# A nanobody against the LexA repressor

## The starting design and how it sat

The target was LexA, the repressor and protease that controls the bacterial SOS response, and the binder was a 119-residue nanobody. All structures and outcomes described here were predicted by a model, and none was measured in an experiment.

Target sequence: MLALSIVLKENRTNSNLSQEELAYRSNLDRIYISLLERGKRKPTLHALFSISSGLEIKTSDLIKQIESLL

Starting nanobody: QLQLVESGGGLVQPGGSLRLSCEASGFTFSLYSMYWYRQAPGKQRELVAFIFASGDTNYADSVKGRFTISRDNAKNTVYLQMNSLRPEDTAIYYCVTAEWTGSSATVYWGKGTPVTVSS

Residues are numbered sequentially along each chain, not by an antibody scheme.

The nanobody lay across a largely helical surface. Its L47, F50 and F52 covered the stretch carrying target L2, I6, K9 and E10, while its D56 formed a salt bridge with target K9 and its S33 hydrogen-bonded to target E10. From CDR3, W100 reached both that stretch and the helix bearing target Q65 and L69. Each step below applied one or more swaps to the incumbent, the best design at that point, and was judged against it.

## CDR3 and the target helices

Step 1 swapped G to K at position 102 in CDR3, and predicted affinity rose. The glycine had made a backbone hydrogen bond to target Q65. The lysine rested against target I57, and the backbone of binder T101 picked up a bond to Q65. Lysine's long hydrocarbon stem may have supplied packing that glycine could not. K102 was carried forward.

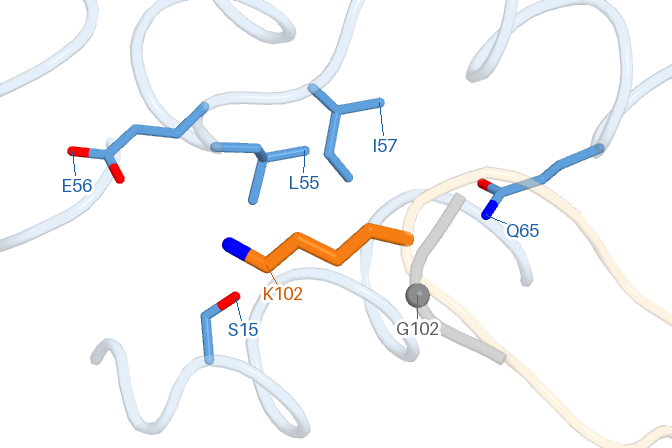
G to K at position 102, with the old side chain in gray, the new one in orange and target residues including E56, I57 and Q65 in blue. The close-ups each come from a single predicted structure, whose polar contacts are dashed; the discussion ignores those that don't recur across predictions.

Step 2, W to K at position 100, gave a far poorer predicted binder. The tryptophan had touched target I6, V7, E10, Q65 and L69. The lysine variant could not be placed with confidence, so its contacts were unknown, though losing a broad ring that bridged two helices was a plausible cause. W100 stayed.

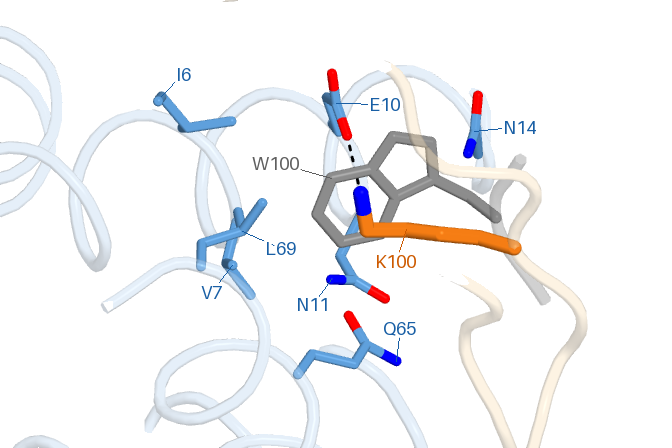
W to K at position 100, among target I6, V7, E10, Q65 and L69.

## CDR2 and the CDR3 contact with target D61

Step 3 combined N to L at position 58, S to T at position 103 and V to L at position 107. The result was expected to be a stronger binder and became the incumbent. In CDR2, N58's hydrogen bond to the backbone of target R38 gave way to leucine packing against target S5 and R38. In CDR3, T103 settled against target D61, which serine had only grazed in the incumbent. Binder L107 made less contact with target S68 than valine had, and binder F50 left target L2. All three swaps were kept, with the credit unassigned.

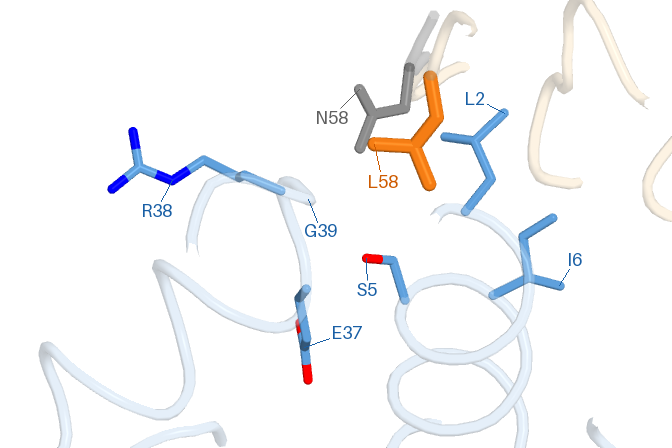
N to L at position 58, near target L2, S5, E37 and R38.

Step 4 reversed one of them, T to S at position 103, and predicted affinity was about the same. Either side chain lay against target D61 in this comparison, suggesting that threonine's extra methyl group had contributed little to the previous gain. The incumbent kept T103.

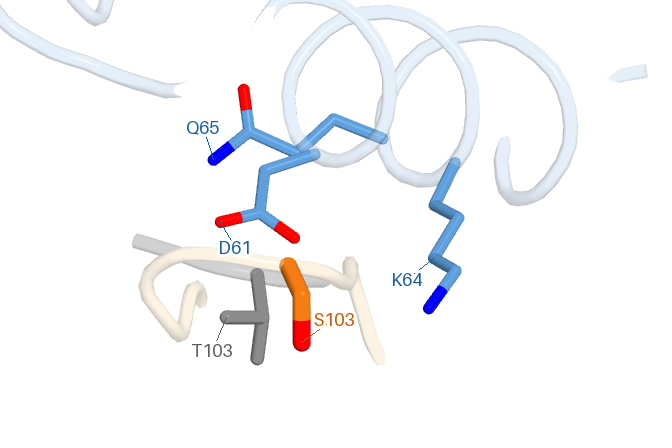
T to S at position 103, beside target D61, K64 and Q65.

In step 5, F to R at position 52 in CDR2 was expected to hurt. The phenylalanine had lain against target K9 and E10. Arginine kept the K9 contact and added a salt bridge to E10 and a hydrogen bond to target T13, but binder S33 lost its bond to E10. The new polar links apparently did not repay the loss of that bond and of the flat ring, so F52 remained.

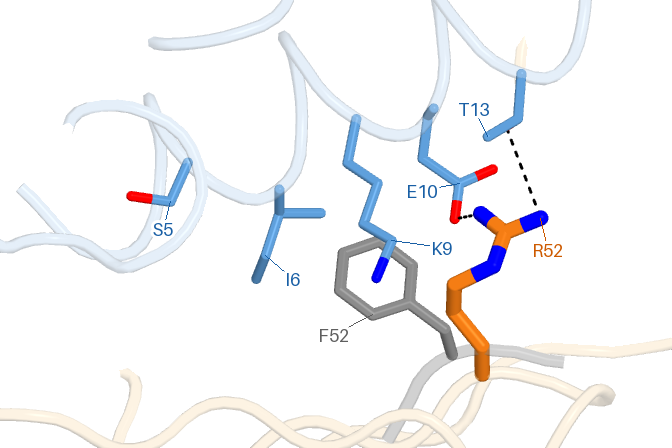
F to R at position 52, facing target K9, E10 and T13.

Step 6 tried T to E at position 103, with little change in predicted affinity. Glutamate touched target D61 as threonine had, now bringing two negative charges close together. The contacts did not explain why this was tolerated. The swap was not retained.

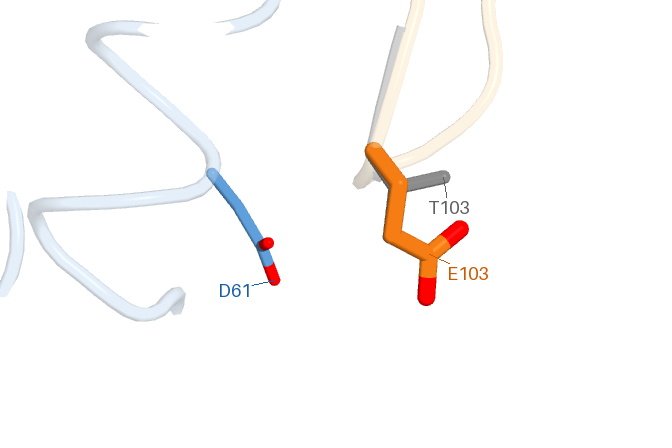
T to E at position 103, next to target D61.

## The surface around target L2, I6 and E10

Step 7 made three swaps: Y to V at position 59, W to L at position 100 and T to L at position 101. Predicted affinity held roughly level. Position 59 only brushed target L2 with either residue, and position 101 kept its backbone bond to target Q65. L100 retained only target E10 and Q65 from tryptophan's footprint. Elsewhere, binder A105 gained contact with target L69 and binder L58 lost target S5. Leucine may have been a passable hydrophobic substitute, or the accompanying swaps may have compensated. The incumbent stood.

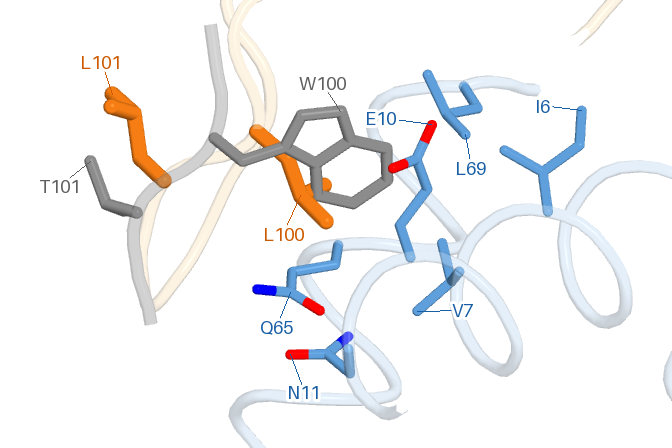
W to L at position 100 and T to L at position 101, with target I6, E10, Q65 and L69.

Step 8, L to M at position 58, produced a comparable predicted binder. Where leucine had met target S5 and R38, methionine met target L2 and S5. Among the shifts nearby, binder F50 gained target E10 and binder Y35 lost target I6. Two sizeable nonpolar side chains seemed to serve about equally well, and L58 was left in place.

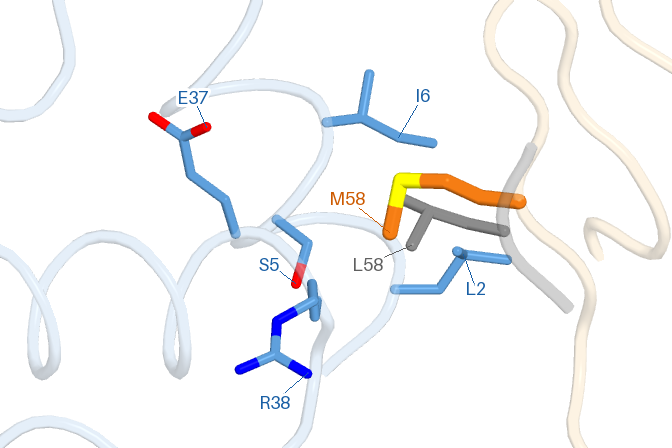
L to M at position 58, alongside target L2, S5 and R38.

Step 9 swapped W to R at position 100, and predicted affinity fell. Arginine lay against target E10 and formed a salt bridge with it, but gave up target I6, V7, Q65 and L69. Binder Y35 also lost I6, and binder T101 lost its bond to Q65. As at position 52, pairing with E10 appeared to be a poor exchange for aromatic packing. The swap was dropped.

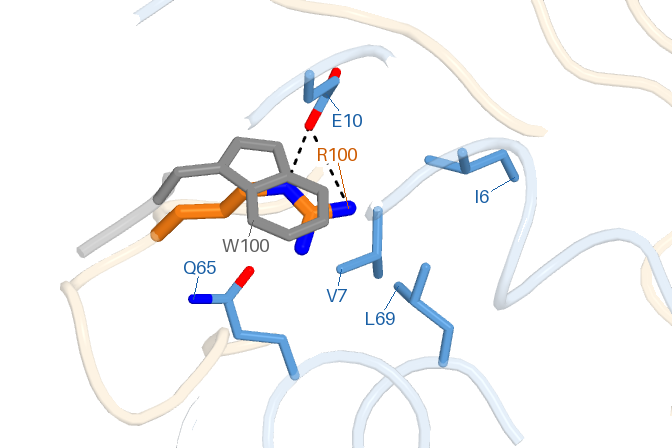
W to R at position 100, with target I6, V7, E10, Q65 and L69.

Step 10 brought together S to W at position 54, W to H at position 100 and T to I at position 101. This variant was expected to be a much weaker binder and was set aside. Position 54 stayed peripheral, skimming target T13 instead of K9. H100 scarcely reached target E10, and I101 had no stable contact in place of the bond to target Q65. Binder L58 gained target I6, but binder Y35 lost it and binder S33 lost its bond to E10. The smaller, more polar ring at position 100 was a likely contributor, though it was not tested alone.

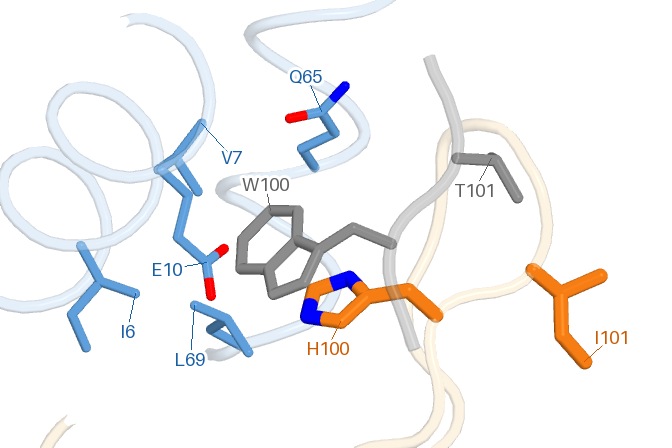
W to H at position 100 and T to I at position 101, near target I6, E10, Q65 and L69.

With L to T at position 58 in step 11, predicted affinity was lower. Threonine touched target L2 instead of S5 and R38, and binder Y35 lost target I6. Methionine had caused the same Y35 loss without penalty, so threonine's shorter reach and greater polarity were the likelier explanation. Leucine stayed.

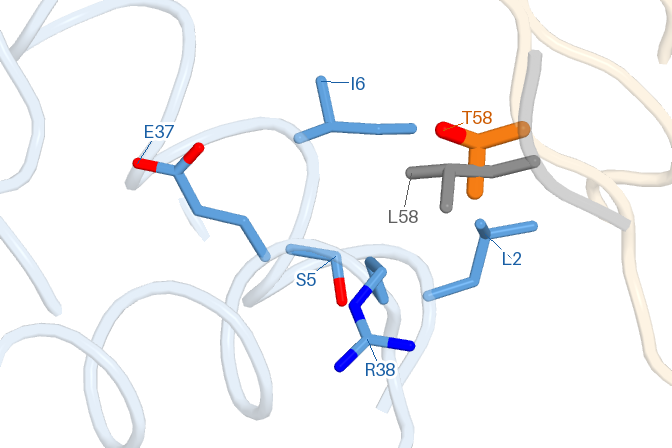
L to T at position 58, with target L2, S5, I6 and R38.

Step 12, W to N at position 100, yielded a poorer predicted binder. Tryptophan's wide footprint shrank to a glancing contact with target E10, and binder Y35 again parted from target I6. A small amide presumably could not cover the nonpolar surface between the helices. The incumbent was unchanged.

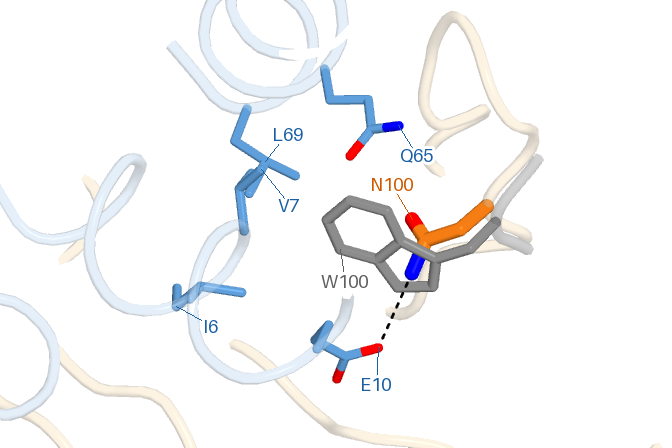
W to N at position 100, among target I6, V7, E10, Q65 and L69.

## CDR3 beside target Q65 and S68, and CDR1

Step 13 swapped A to V at position 105 in CDR3, which was expected to help. Alanine had made a backbone hydrogen bond to target S68, whereas valine leaned on target Q65. The branched nonpolar side chain probably fitted more closely against the helix, and the gain came even though binder Y35 lost target I6. V105 joined the incumbent.

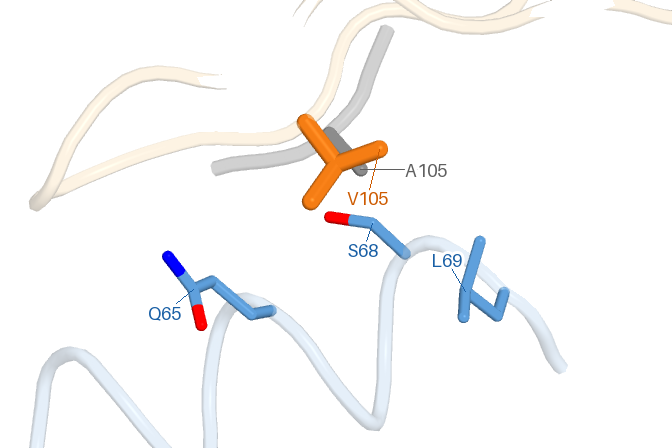
A to V at position 105, beside target Q65, S68 and L69.

In step 14, S to Y at position 33 in CDR1 lowered predicted affinity. Tyrosine kept the hydrogen bond to target E10 and also pressed against that residue, while binder V105 gained a backbone bond to target S68. Binder F52, however, lost its contact with E10, which suggested that the bulky ring had crowded a useful neighbour. S33 was retained.

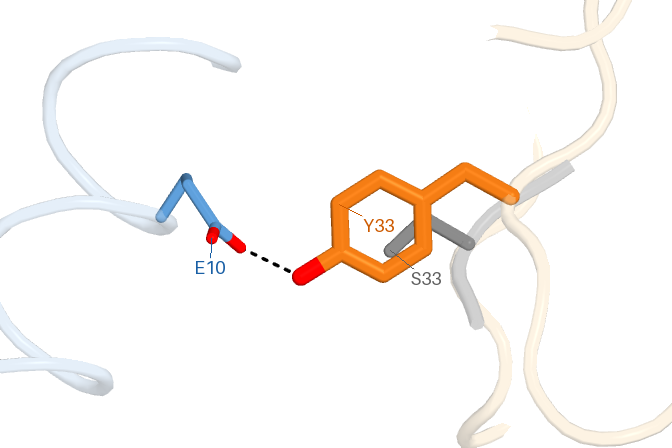
S to Y at position 33, facing target E10.

Step 15 made the swap V to E at position 105, and predicted affinity fell sharply. Glutamate still touched target Q65 and added a hydrogen bond to target S68. Binder L107 gained target L69, but binder K102 lost a backbone bond to Q65 that it made in the incumbent. Partly burying a charge without an opposite charge to meet it may have been costly. The swap was discarded.

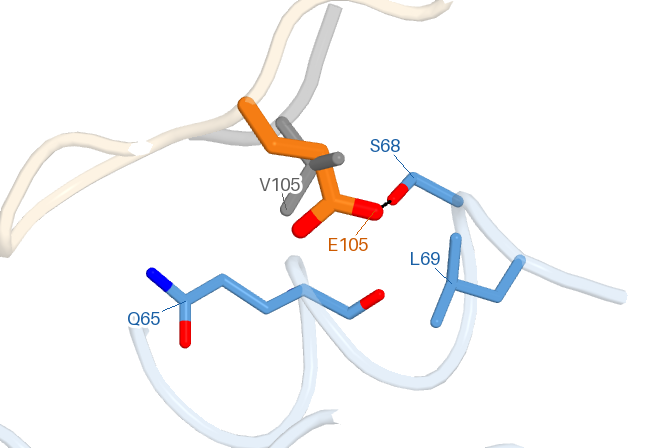
V to E at position 105, with target Q65, S68 and L69.

Step 16, V to S at position 105, gave a much poorer predicted binder. Serine exchanged valine's packing against target Q65 for a hydrogen bond to target S68. Since both a charged and a neutral polar residue bonded to S68 and fared badly, nonpolar character seemed to matter more here than that bond. V105 stayed.

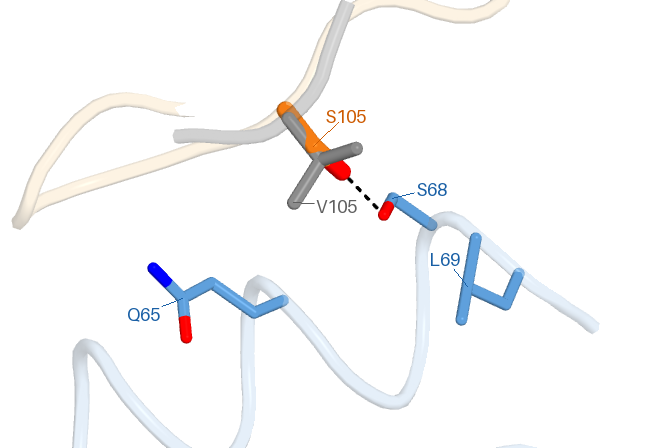
V to S at position 105, near target Q65, S68 and L69.

## The whole interface

The best design overall was the incumbent from step 13, which differed from the start by L58, K102, T103, V105 and L107. It was expected to be a far stronger binder than the starting nanobody, although confidence in its modelled interface was only moderate.

Final nanobody: QLQLVESGGGLVQPGGSLRLSCEASGFTFSLYSMYWYRQAPGKQRELVAFIFASGDTLYADSVKGRFTISRDNAKNTVYLQMNSLRPEDTAIYYCVTAEWTKTSVTLYWGKGTPVTVSS

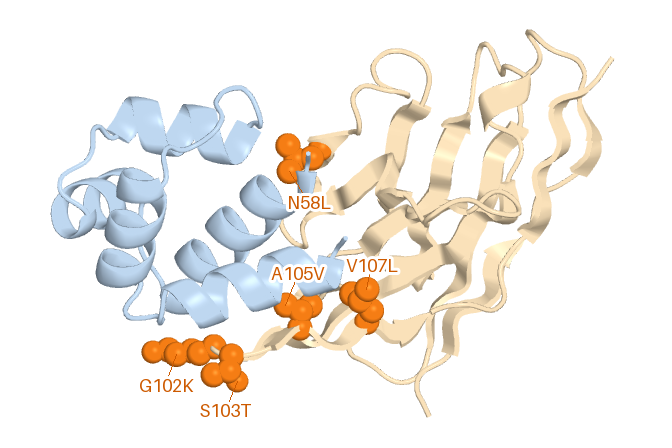
The final complex, with the target in pale blue, the binder in pale orange and the side chains that differ from the start as orange spheres.

Against this target, the predictions favored broad nonpolar coverage of the helices, centered on binder W100 spanning target I6, V7, E10, Q65 and L69. Leucine was tolerated there only in the one combination tried. They also favored the ring of binder F52 over target K9 and E10, leucine or methionine at position 58, lysine rather than glycine at 102, and valine at 105 against target Q65. Position 103 accepted S, T or E about equally.

Polar contacts framed this surface. The small binder S33 bonded to target E10, binder D56 paired with target K9, and the CDR3 backbone held target Q65, while framework Y37 and R45 bonded to the target's C-terminal backbone.

The predictions argued against charged or small polar residues at positions 100 and 105, threonine at 58, arginine at 52 and a bulky ring at 33. On this surface, they generally preferred preserving existing packing to trading it for a new salt bridge or hydrogen bond.